User: The target is the cysteine desulfuration protein SufE, from Gammaproteobacteria.

Target sequence: MTVIDQLVEDFELLSDWDERFNYIMELGEKLPAMPEAEKTEQTLVRGCTSKSWVRGWFTDGRFDFTADSEAIIGRGMLSLARNIYVGKTAREMLEIDLLDFANRTGLMAHLTPTRQKGLHALIMLLRRLASEQLAREEK

Starting nanobody sequence: DVQLVESGGGLVQPGGSLRLSCAASESIVSEYIMAWYRQGPGEQRELVAVIFRGGKTNYADSVKGRFTISRDNAKNMVYLLMSNLRPEDTAVYYCNRFIYEPWGQGTQVTVSS

Structure prediction before any mutation:
């Protein structure tokens, strides 16, 4: 059973969309604010209508990142991504299908097109960071 | 930082009842969706009950009608009242915030005649 399969199973106990949405909003409330000095053109997530920032790094081959967003739902999605990706190796990150999670839990279908674009941008950013790290490790 | 300590487990006969407690080291019980999980021998950890910030509860089908999750926000406590216990409820039970790490030691529940 994959990490995503387990997460989808756990989400089944949040039995309707309002419960799932409220969980994501609660996660957004809990995301630590990113220092203003870290909100730069280099950390800006391109493709998000509401400004969002991600600064990721690997320590001993394991991923961590700080993040922020001007939108509470964006903060919620970033916080969920932290719960899933922090501590993973680059290879493990590439095995995670966050898009599949979003589709199976109804998250994608309940987002506006603008929010959907933002989630896609985050997914692509995380995959890029993992791919770049794996390439460095295989040299 | 946040520590969660489970207690109240033990050996109980089929059909019996047991009440589990979860003490949090910080005031988190009112701020998060809190959950009970269990892991039986050789199995993956499974989510059995959740309690939302507003007090609504949901349960896995396997325990619905038999288990009750509750909390005391002032004491930073979460509880799981288990009734009509079955051998398949034998597991280590863990309390945590919904979809968070790390996990505590858990408390062993053994249902055996």
């Amino acid at each position: 059973m994959t990490v995503i399969d387990q997460l989808v199973e756990d989400f089944e106990l949040l039995s309707d969309w309002d419960e799932r949405f409220n969980y994501i909003m609660e996660l957004g409330e809990k995301l630590p604010a990113m220092p203003e000095a870290e909100k730069t053109e280099q950390t800006l997530v391109r493709g998000c209508t509401s400004k969002s920032w991600v600064r990721g790094w690997f320590t001993d081959g394991r991923f961590d990142f700080t993040a922020d967003s001007e939108a509470i739902i964006g903060r919620g999605m970033l916080s969920l991504a932290r719960n899933i990706y922090v501590g993973k190796t680059a290879r493990e990150m590439l095995e995670i299908d966050l898009l599949d999670f979003a589709n199976r839990t109804g998250l994608m279908a309940h987002l506006t097109p603008t929010r959907q674009k933002g989630l896609h941008a985050l997914i692509m950013l995380l995959r890029r960071l993992a791919s770049e790290q794996l390439a460095r490790e295989e040299k | 930082d946040v520590q969660l300590v489970e207690s109240g487990g033990g050996l109980v006969q089929p059909g019996g009842s047991l009440r589990l407690s979860c003490a949090a080291s910080e005031s988190i019980v009112s701020e998060y969706i809190m959950a009970w999980y269990r892991q039986g021998p050789g199995e993956q950890r499974e989510l059995v009950a959740v309690i939302f910030r507003g007090g609504k509860t949901n349960y896995a089908d396997s325990v619905k009608g038999r288990f009750t999750i509750s909390r005391d926000n002032a004491k930073n406590m979460v509880y799981l009242l288990m009734s009509n216990l079955r051998p398949e409820d034998t597991a280590v039970y863990y309390c945590n915030r919904f979809i968070y790490e790390p996990w505590g030691q858990g408390t062993q529940v053994t249902v055996s005649s």

Advisor: Every structure and binding outcome here comes from computational prediction, not measurement.

User: The first round is Y100F in the binder's CDR3, where Tyr100 rests against target Leu27. What happens?

Advisor: The swap is expected to reduce affinity, so the starting design remains the baseline. No reliable binding pose emerges, leaving the cause unclear.

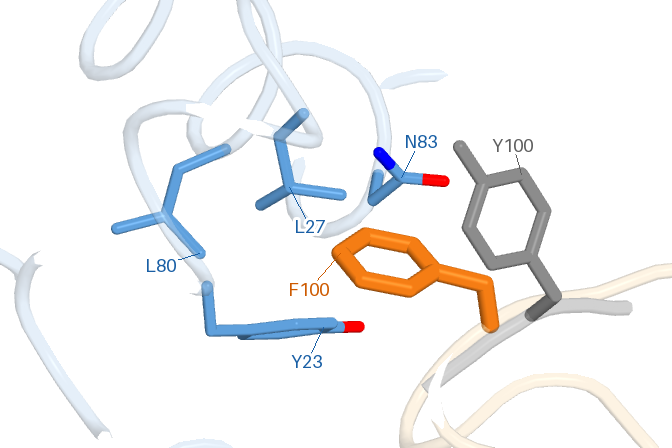
Y100F is shown with the old side chain gray, the new one orange, and target Tyr23, Leu27, Leu80 and Asn83 blue. In every panel, a dashed line is a polar contact in that particular model; the text goes by what most predictions agree on, which may be fewer bonds.

User: What about F98Y? In CDR3, Phe98 touches target Asp10, Phe11, Leu14 and Tyr23.

Advisor: Expect sharply reduced affinity. The binder cannot be placed confidently, perhaps because this largely nonpolar patch accommodates an added hydroxyl poorly.

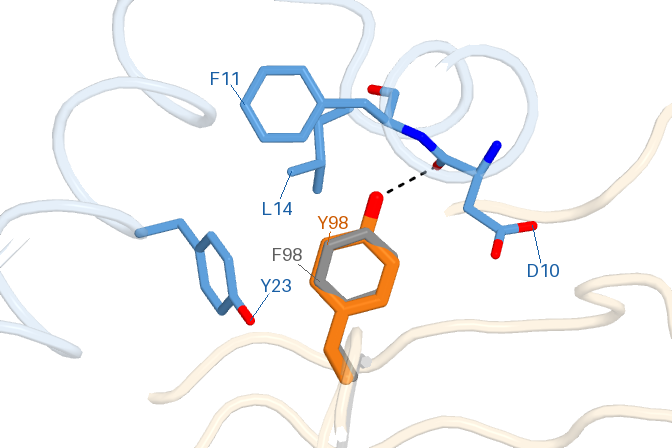
F98Y is shown with target Asp10, Phe11, Leu14 and Tyr23.

User: And I99W with Y100F? CDR3's Ile99 contacts target Leu7, Phe11 and Tyr23, while Tyr100 meets target Leu27.

Advisor: Together they are expected to reduce affinity greatly, and the pose is uncertain. Tryptophan may be too bulky, though it is not tested alone.

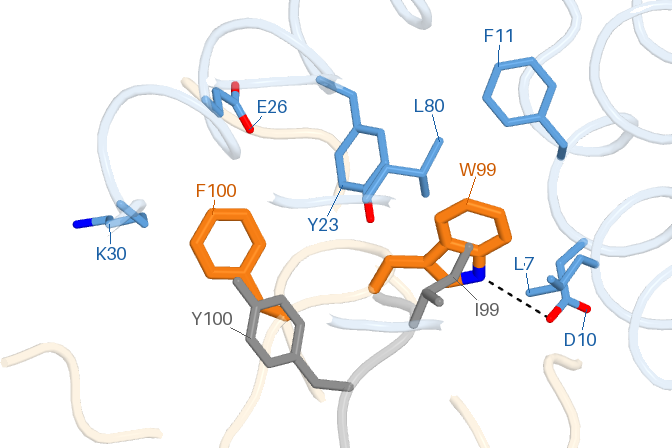
I99W and Y100F appear with target residues including Leu7, Phe11 and Tyr23.

User: In CDR2, Phe52 lies against target Leu14 and Glu19. How does F52V fare?

Advisor: It is expected to enhance affinity and becomes the baseline. Valine only grazes target Leu14, so removing the ring may relieve crowding.

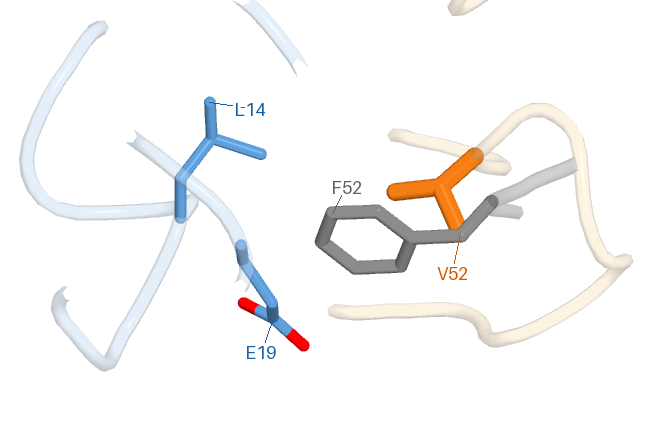
F52V is shown with target Leu14 and Glu19.

User: Binder Ile99 now touches target Leu7 and Phe11. What does I99N do?

Advisor: Reduced affinity is expected, so isoleucine stays. Asparagine touches and hydrogen-bonds to target Tyr23, but probably suits the hydrophobic surroundings less. Binder Arg53 also loses its salt bridge to target Glu29, and binder Asn58 its hydrogen bond to target Glu19.

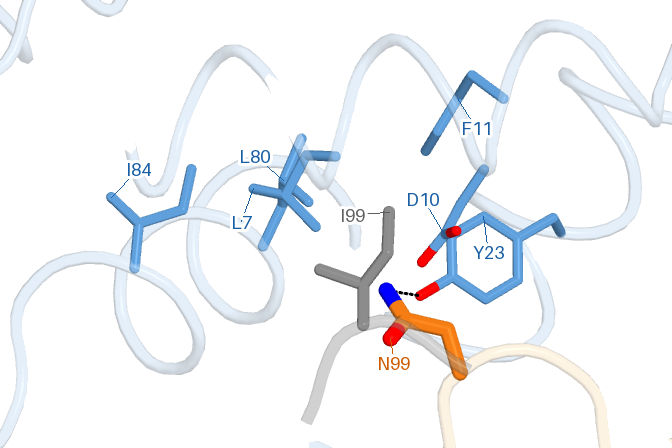
I99N appears with target residues including Leu7, Phe11 and Tyr23.

User: Arg97 in CDR3 has no persistent target contact. What about R97A?

Advisor: This swap is expected to reduce affinity severely. No dependable pose results, and contacts do not explain why; arginine might support the loop's shape.

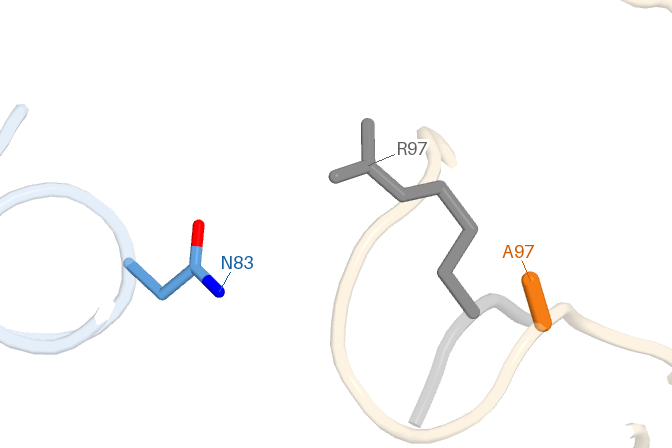
R97A is shown with target Asn83.

User: What if F98W replaces the binder's ring beside target Asp10, Phe11, Leu14 and Tyr23?

Advisor: A large reduction in affinity is expected. The binding arrangement is unresolved, possibly because the larger ring does not fit.

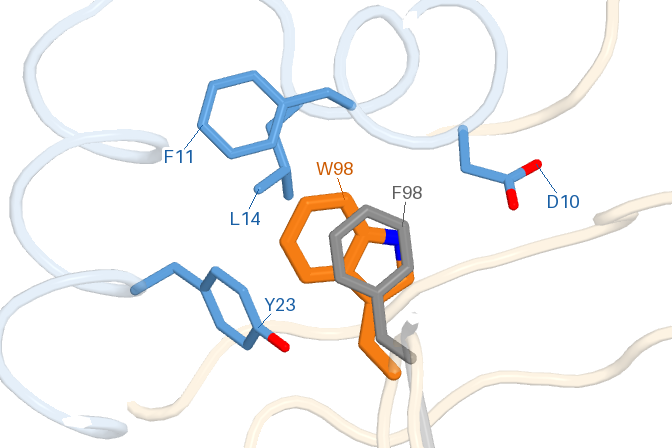
F98W is shown with target Asp10, Phe11, Leu14 and Tyr23.

User: And F98H, starting from those same contacts?

Advisor: It too is expected to reduce affinity greatly, leaving the baseline unchanged. No trustworthy pose emerges. Histidine is smaller but more polar, suggesting that polarity matters as well as size.

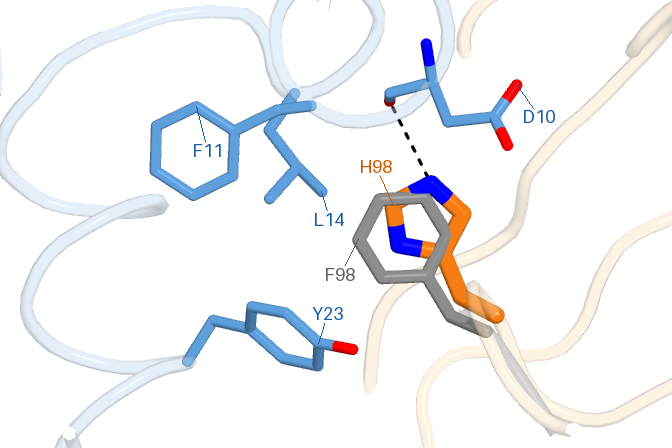
F98H is shown with target Asp10, Phe11, Leu14 and Tyr23.

User: In this baseline, binder Tyr100 makes no lasting target contact. What comes of Y100R?

Advisor: Predicted affinity is about the same, so tyrosine stays. Arginine just brushes target Leu27, suggesting little contribution from either side chain in this pose.

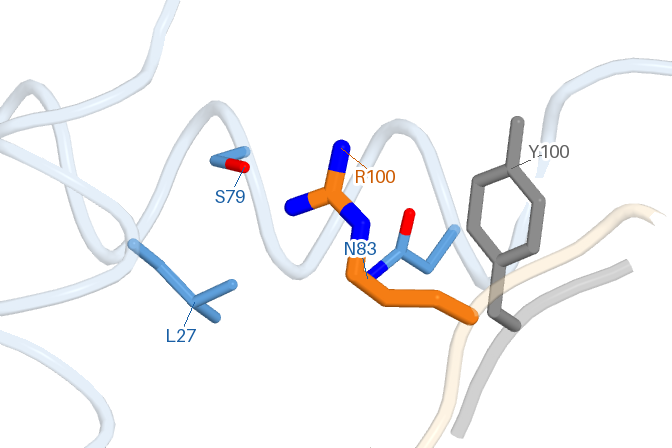
Y100R is shown with target Leu27, Ser79 and Asn83.

User: This round pairs Y32R with Y100G. CDR1's Tyr32 leans on target Lys30, while binder Tyr100 still lacks a regular partner. What follows?

Advisor: The pair is expected to reduce affinity and is dropped. Arg32 touches target Asn22 and Glu26, with a backbone hydrogen bond to the latter; Gly100 finds no steady partner. Binder Glu31 approaches the similarly charged target Glu26, while binder Arg53 and Asn58 lose their respective links to target Glu29 and Glu19. These shifts may explain the loss, but neither swap can be blamed alone.

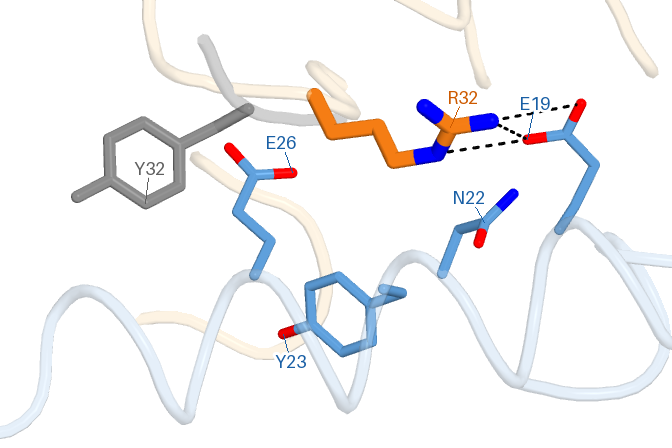
Y32R appears with target Glu19, Asn22, Tyr23 and Glu26, with the old binder overlaid on the new pose.

User: CDR1's Glu31 only skims target Lys30. What about E31H?

Advisor: That is expected to reduce affinity, so glutamate stays. Histidine lightly contacts target Glu26. Such faint contacts explain little, though attraction to the lysine may be lost.

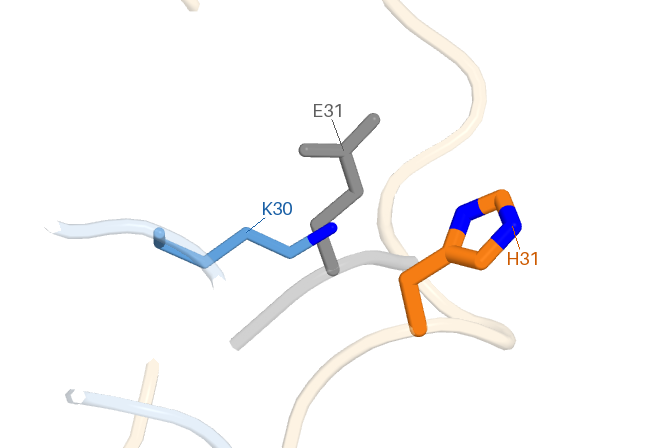
E31H is shown with target Lys30.

User: Also in CDR1, Ile33 sits against target Leu14 and Tyr23. How does I33T do?

Advisor: Enhanced affinity is expected, and the swap joins the baseline. Threonine keeps the contact with target Tyr23 and hydrogen-bonds to target Glu26 through both backbone and side chain, probably suiting this boundary between nonpolar and charged surface. Binder Arg53 gains a salt bridge to that glutamate and binder Val50 reaches target Leu14, although binder Ile99 leaves target Leu7.

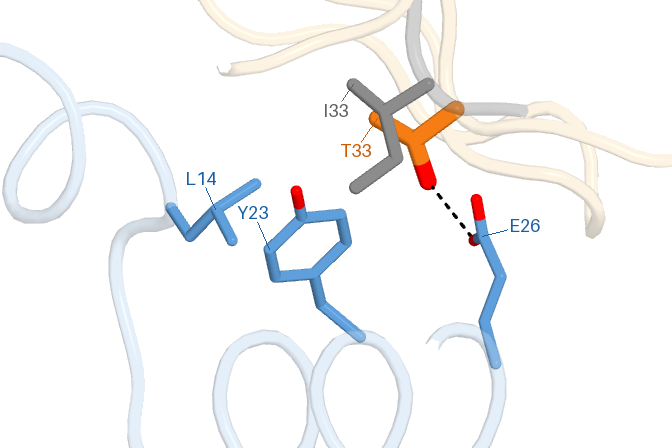
I33T is shown with target Leu14, Tyr23 and Glu26.

User: Binder Ile99 now touches target Phe11 and has a backbone hydrogen bond to target Asn83. What about I99E?

Advisor: The swap is expected to reduce affinity steeply and is discarded. Glutamate keeps the backbone bond but lies against target Leu7 and Asp10. Repulsion from that aspartate likely outweighs a new hydrogen bond from binder Asn58 to target Leu13's backbone.

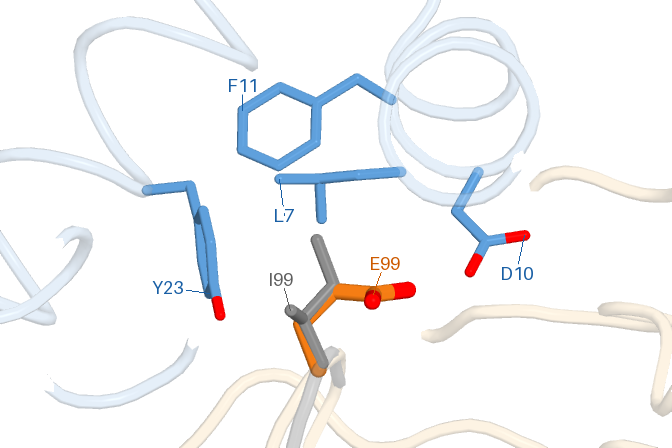
I99E is shown with target Leu7, Asp10, Phe11 and Tyr23.

User: And F98L with I99L? Binder Ile99 starts as before; Phe98 touches target Asp10, Leu14 and Tyr23, with a backbone hydrogen bond to that tyrosine.

Advisor: This pair is expected to enhance affinity, giving a new baseline. Both leucines contact target Tyr23, Leu98 also meets target Leu14, and the backbone bonds persist. Framework Gln44 gains a hydrogen bond to target Met1's backbone and binder Tyr100 meets target Asn83, while binder Val50 leaves target Leu14. The leucines may let the loop settle better, but neither earns separate credit.

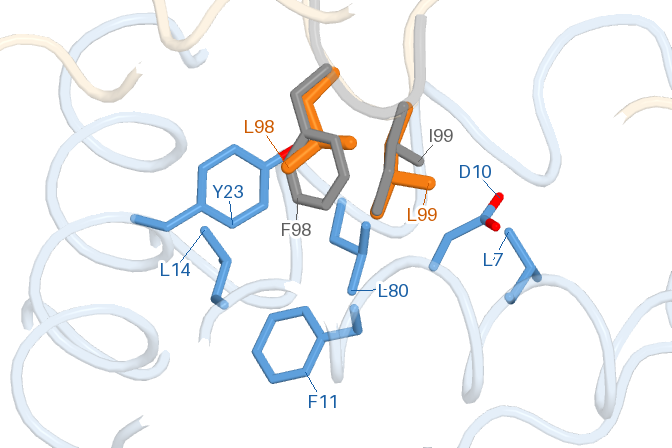
F98L and I99L appear with target residues including Phe11, Leu14 and Tyr23.

User: What does L98Q do, given binder Leu98's contacts with target Leu14 and Tyr23?

Advisor: Greatly reduced affinity is expected, so leucine stays. Glutamine keeps the packing and backbone bond with target Tyr23 and hydrogen-bonds to target Asp10's backbone, but loses target Leu14. Binder Tyr100 also leaves target Asn83. The new bond apparently cannot replace hydrophobic packing.

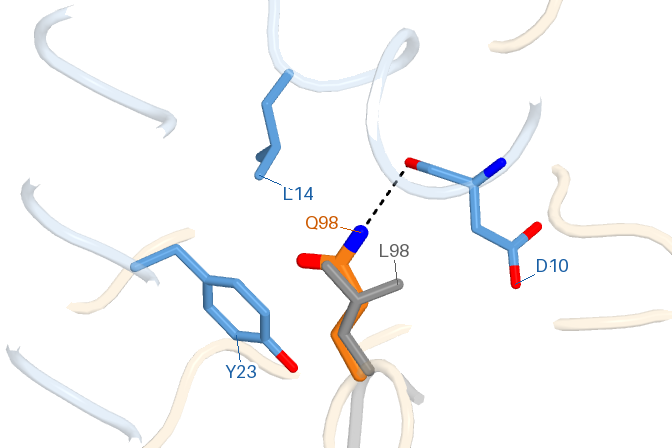
L98Q is shown with target Asp10, Leu14 and Tyr23.

User: Binder Leu99 touches target Tyr23, with its backbone bonded to target Asn83. What about L99M?

Advisor: Affinity is expected to hold steady, and the baseline stands. Methionine keeps the bond and reaches target Leu7, Asp10, Phe11, Tyr23, Leu80 and Phe101. Ordering its flexible chain may offset the broader packing.

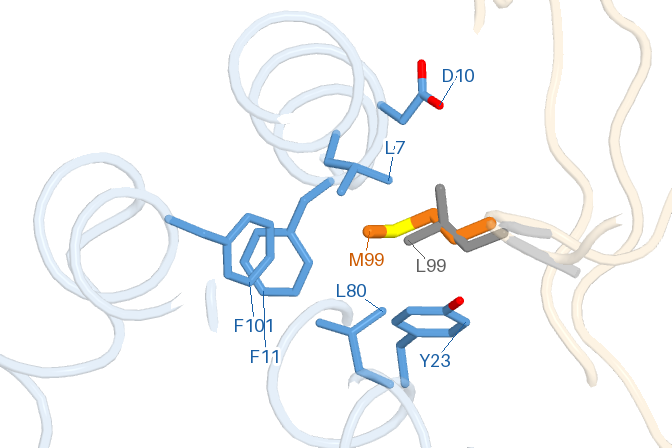
L99M appears with target residues including Leu7, Tyr23, Leu80 and Phe101.

User: CDR2's Lys56 forms salt bridges with target Asp16 and Glu19, also resting on the latter. What does K56R change?

Advisor: Little change in affinity is expected, so lysine remains. Arginine makes the same contacts, suggesting either positive side chain serves.

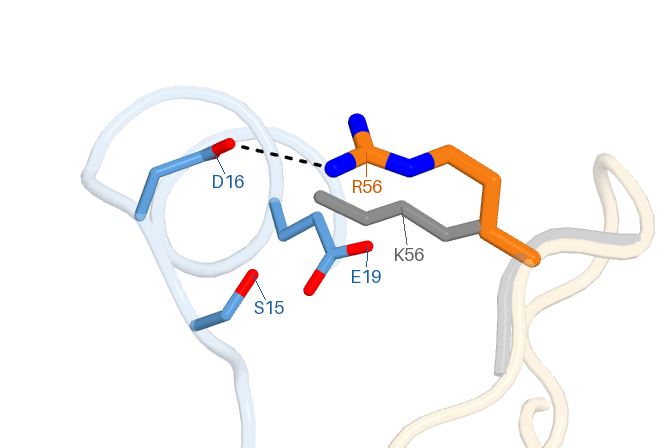
K56R is shown with target Ser15, Asp16 and Glu19.

User: And N58M? CDR2's Asn58 touches target Leu13 and hydrogen-bonds to target Ser15 and Glu19.

Advisor: It is expected to leave affinity roughly unchanged and is not kept. Methionine lies along target Leu13, Leu14 and Ser15, perhaps compensating for the lost hydrogen bonds and binder Lys56's lost salt bridge to target Glu19.

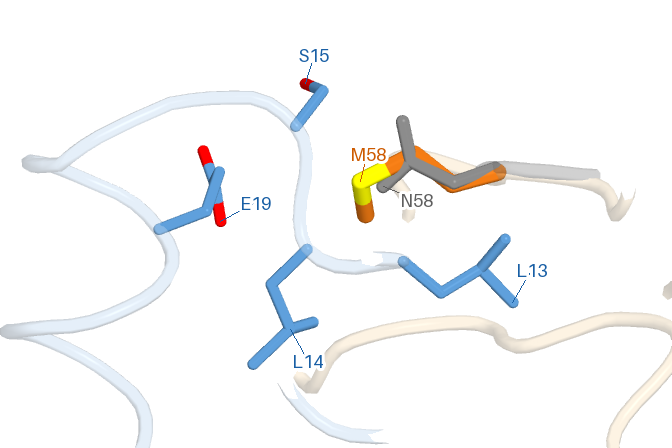
N58M is shown with target Leu13, Leu14, Ser15 and Glu19.

User: Which design is best overall?

Advisor: The one carrying I33T, F52V, F98L and I99L. Its interface is confidently modelled, and together these swaps are expected to enhance affinity greatly over the start.

Final sequence: DVQLVESGGGLVQPGGSLRLSCAASESIVSEYTMAWYRQGPGEQRELVAVIVRGGKTNYADSVKGRFTISRDNAKNMVYLLMSNLRPEDTAVYYCNRLLYEPWGQGTQVTVSS

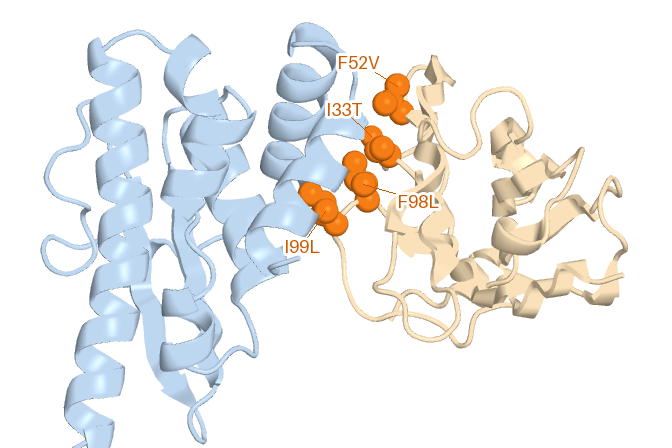
The final complex shows the target in pale blue, the binder in pale orange and the changed side chains as orange spheres.

User: What does this target want from a binder?

Advisor: The predictions favor medium-sized hydrophobic side chains at binder positions 98 and 99, against the target's Leu14 and Tyr23 patch, with backbone hydrogen bonds to target Tyr23 and Asn83. Paired leucines suit it, and methionine is comparable at 99. They also favor a small valine at 52, and threonine at 33 bonding to target Glu26.

Around this core, the modelled charges are complementary: binder Arg53 meets target Glu26 and Glu29, a positive residue at 56 meets target Asp16 and Glu19, and binder Glu31 meets target Lys30. Binder Leu47, Val50 and Asn58 cover target Leu13.

The predictions argue against polar side chains or enlarged rings at 98, polar or especially acidic ones at 99, and trimming binder Arg97 merely because it lacks a steady target contact.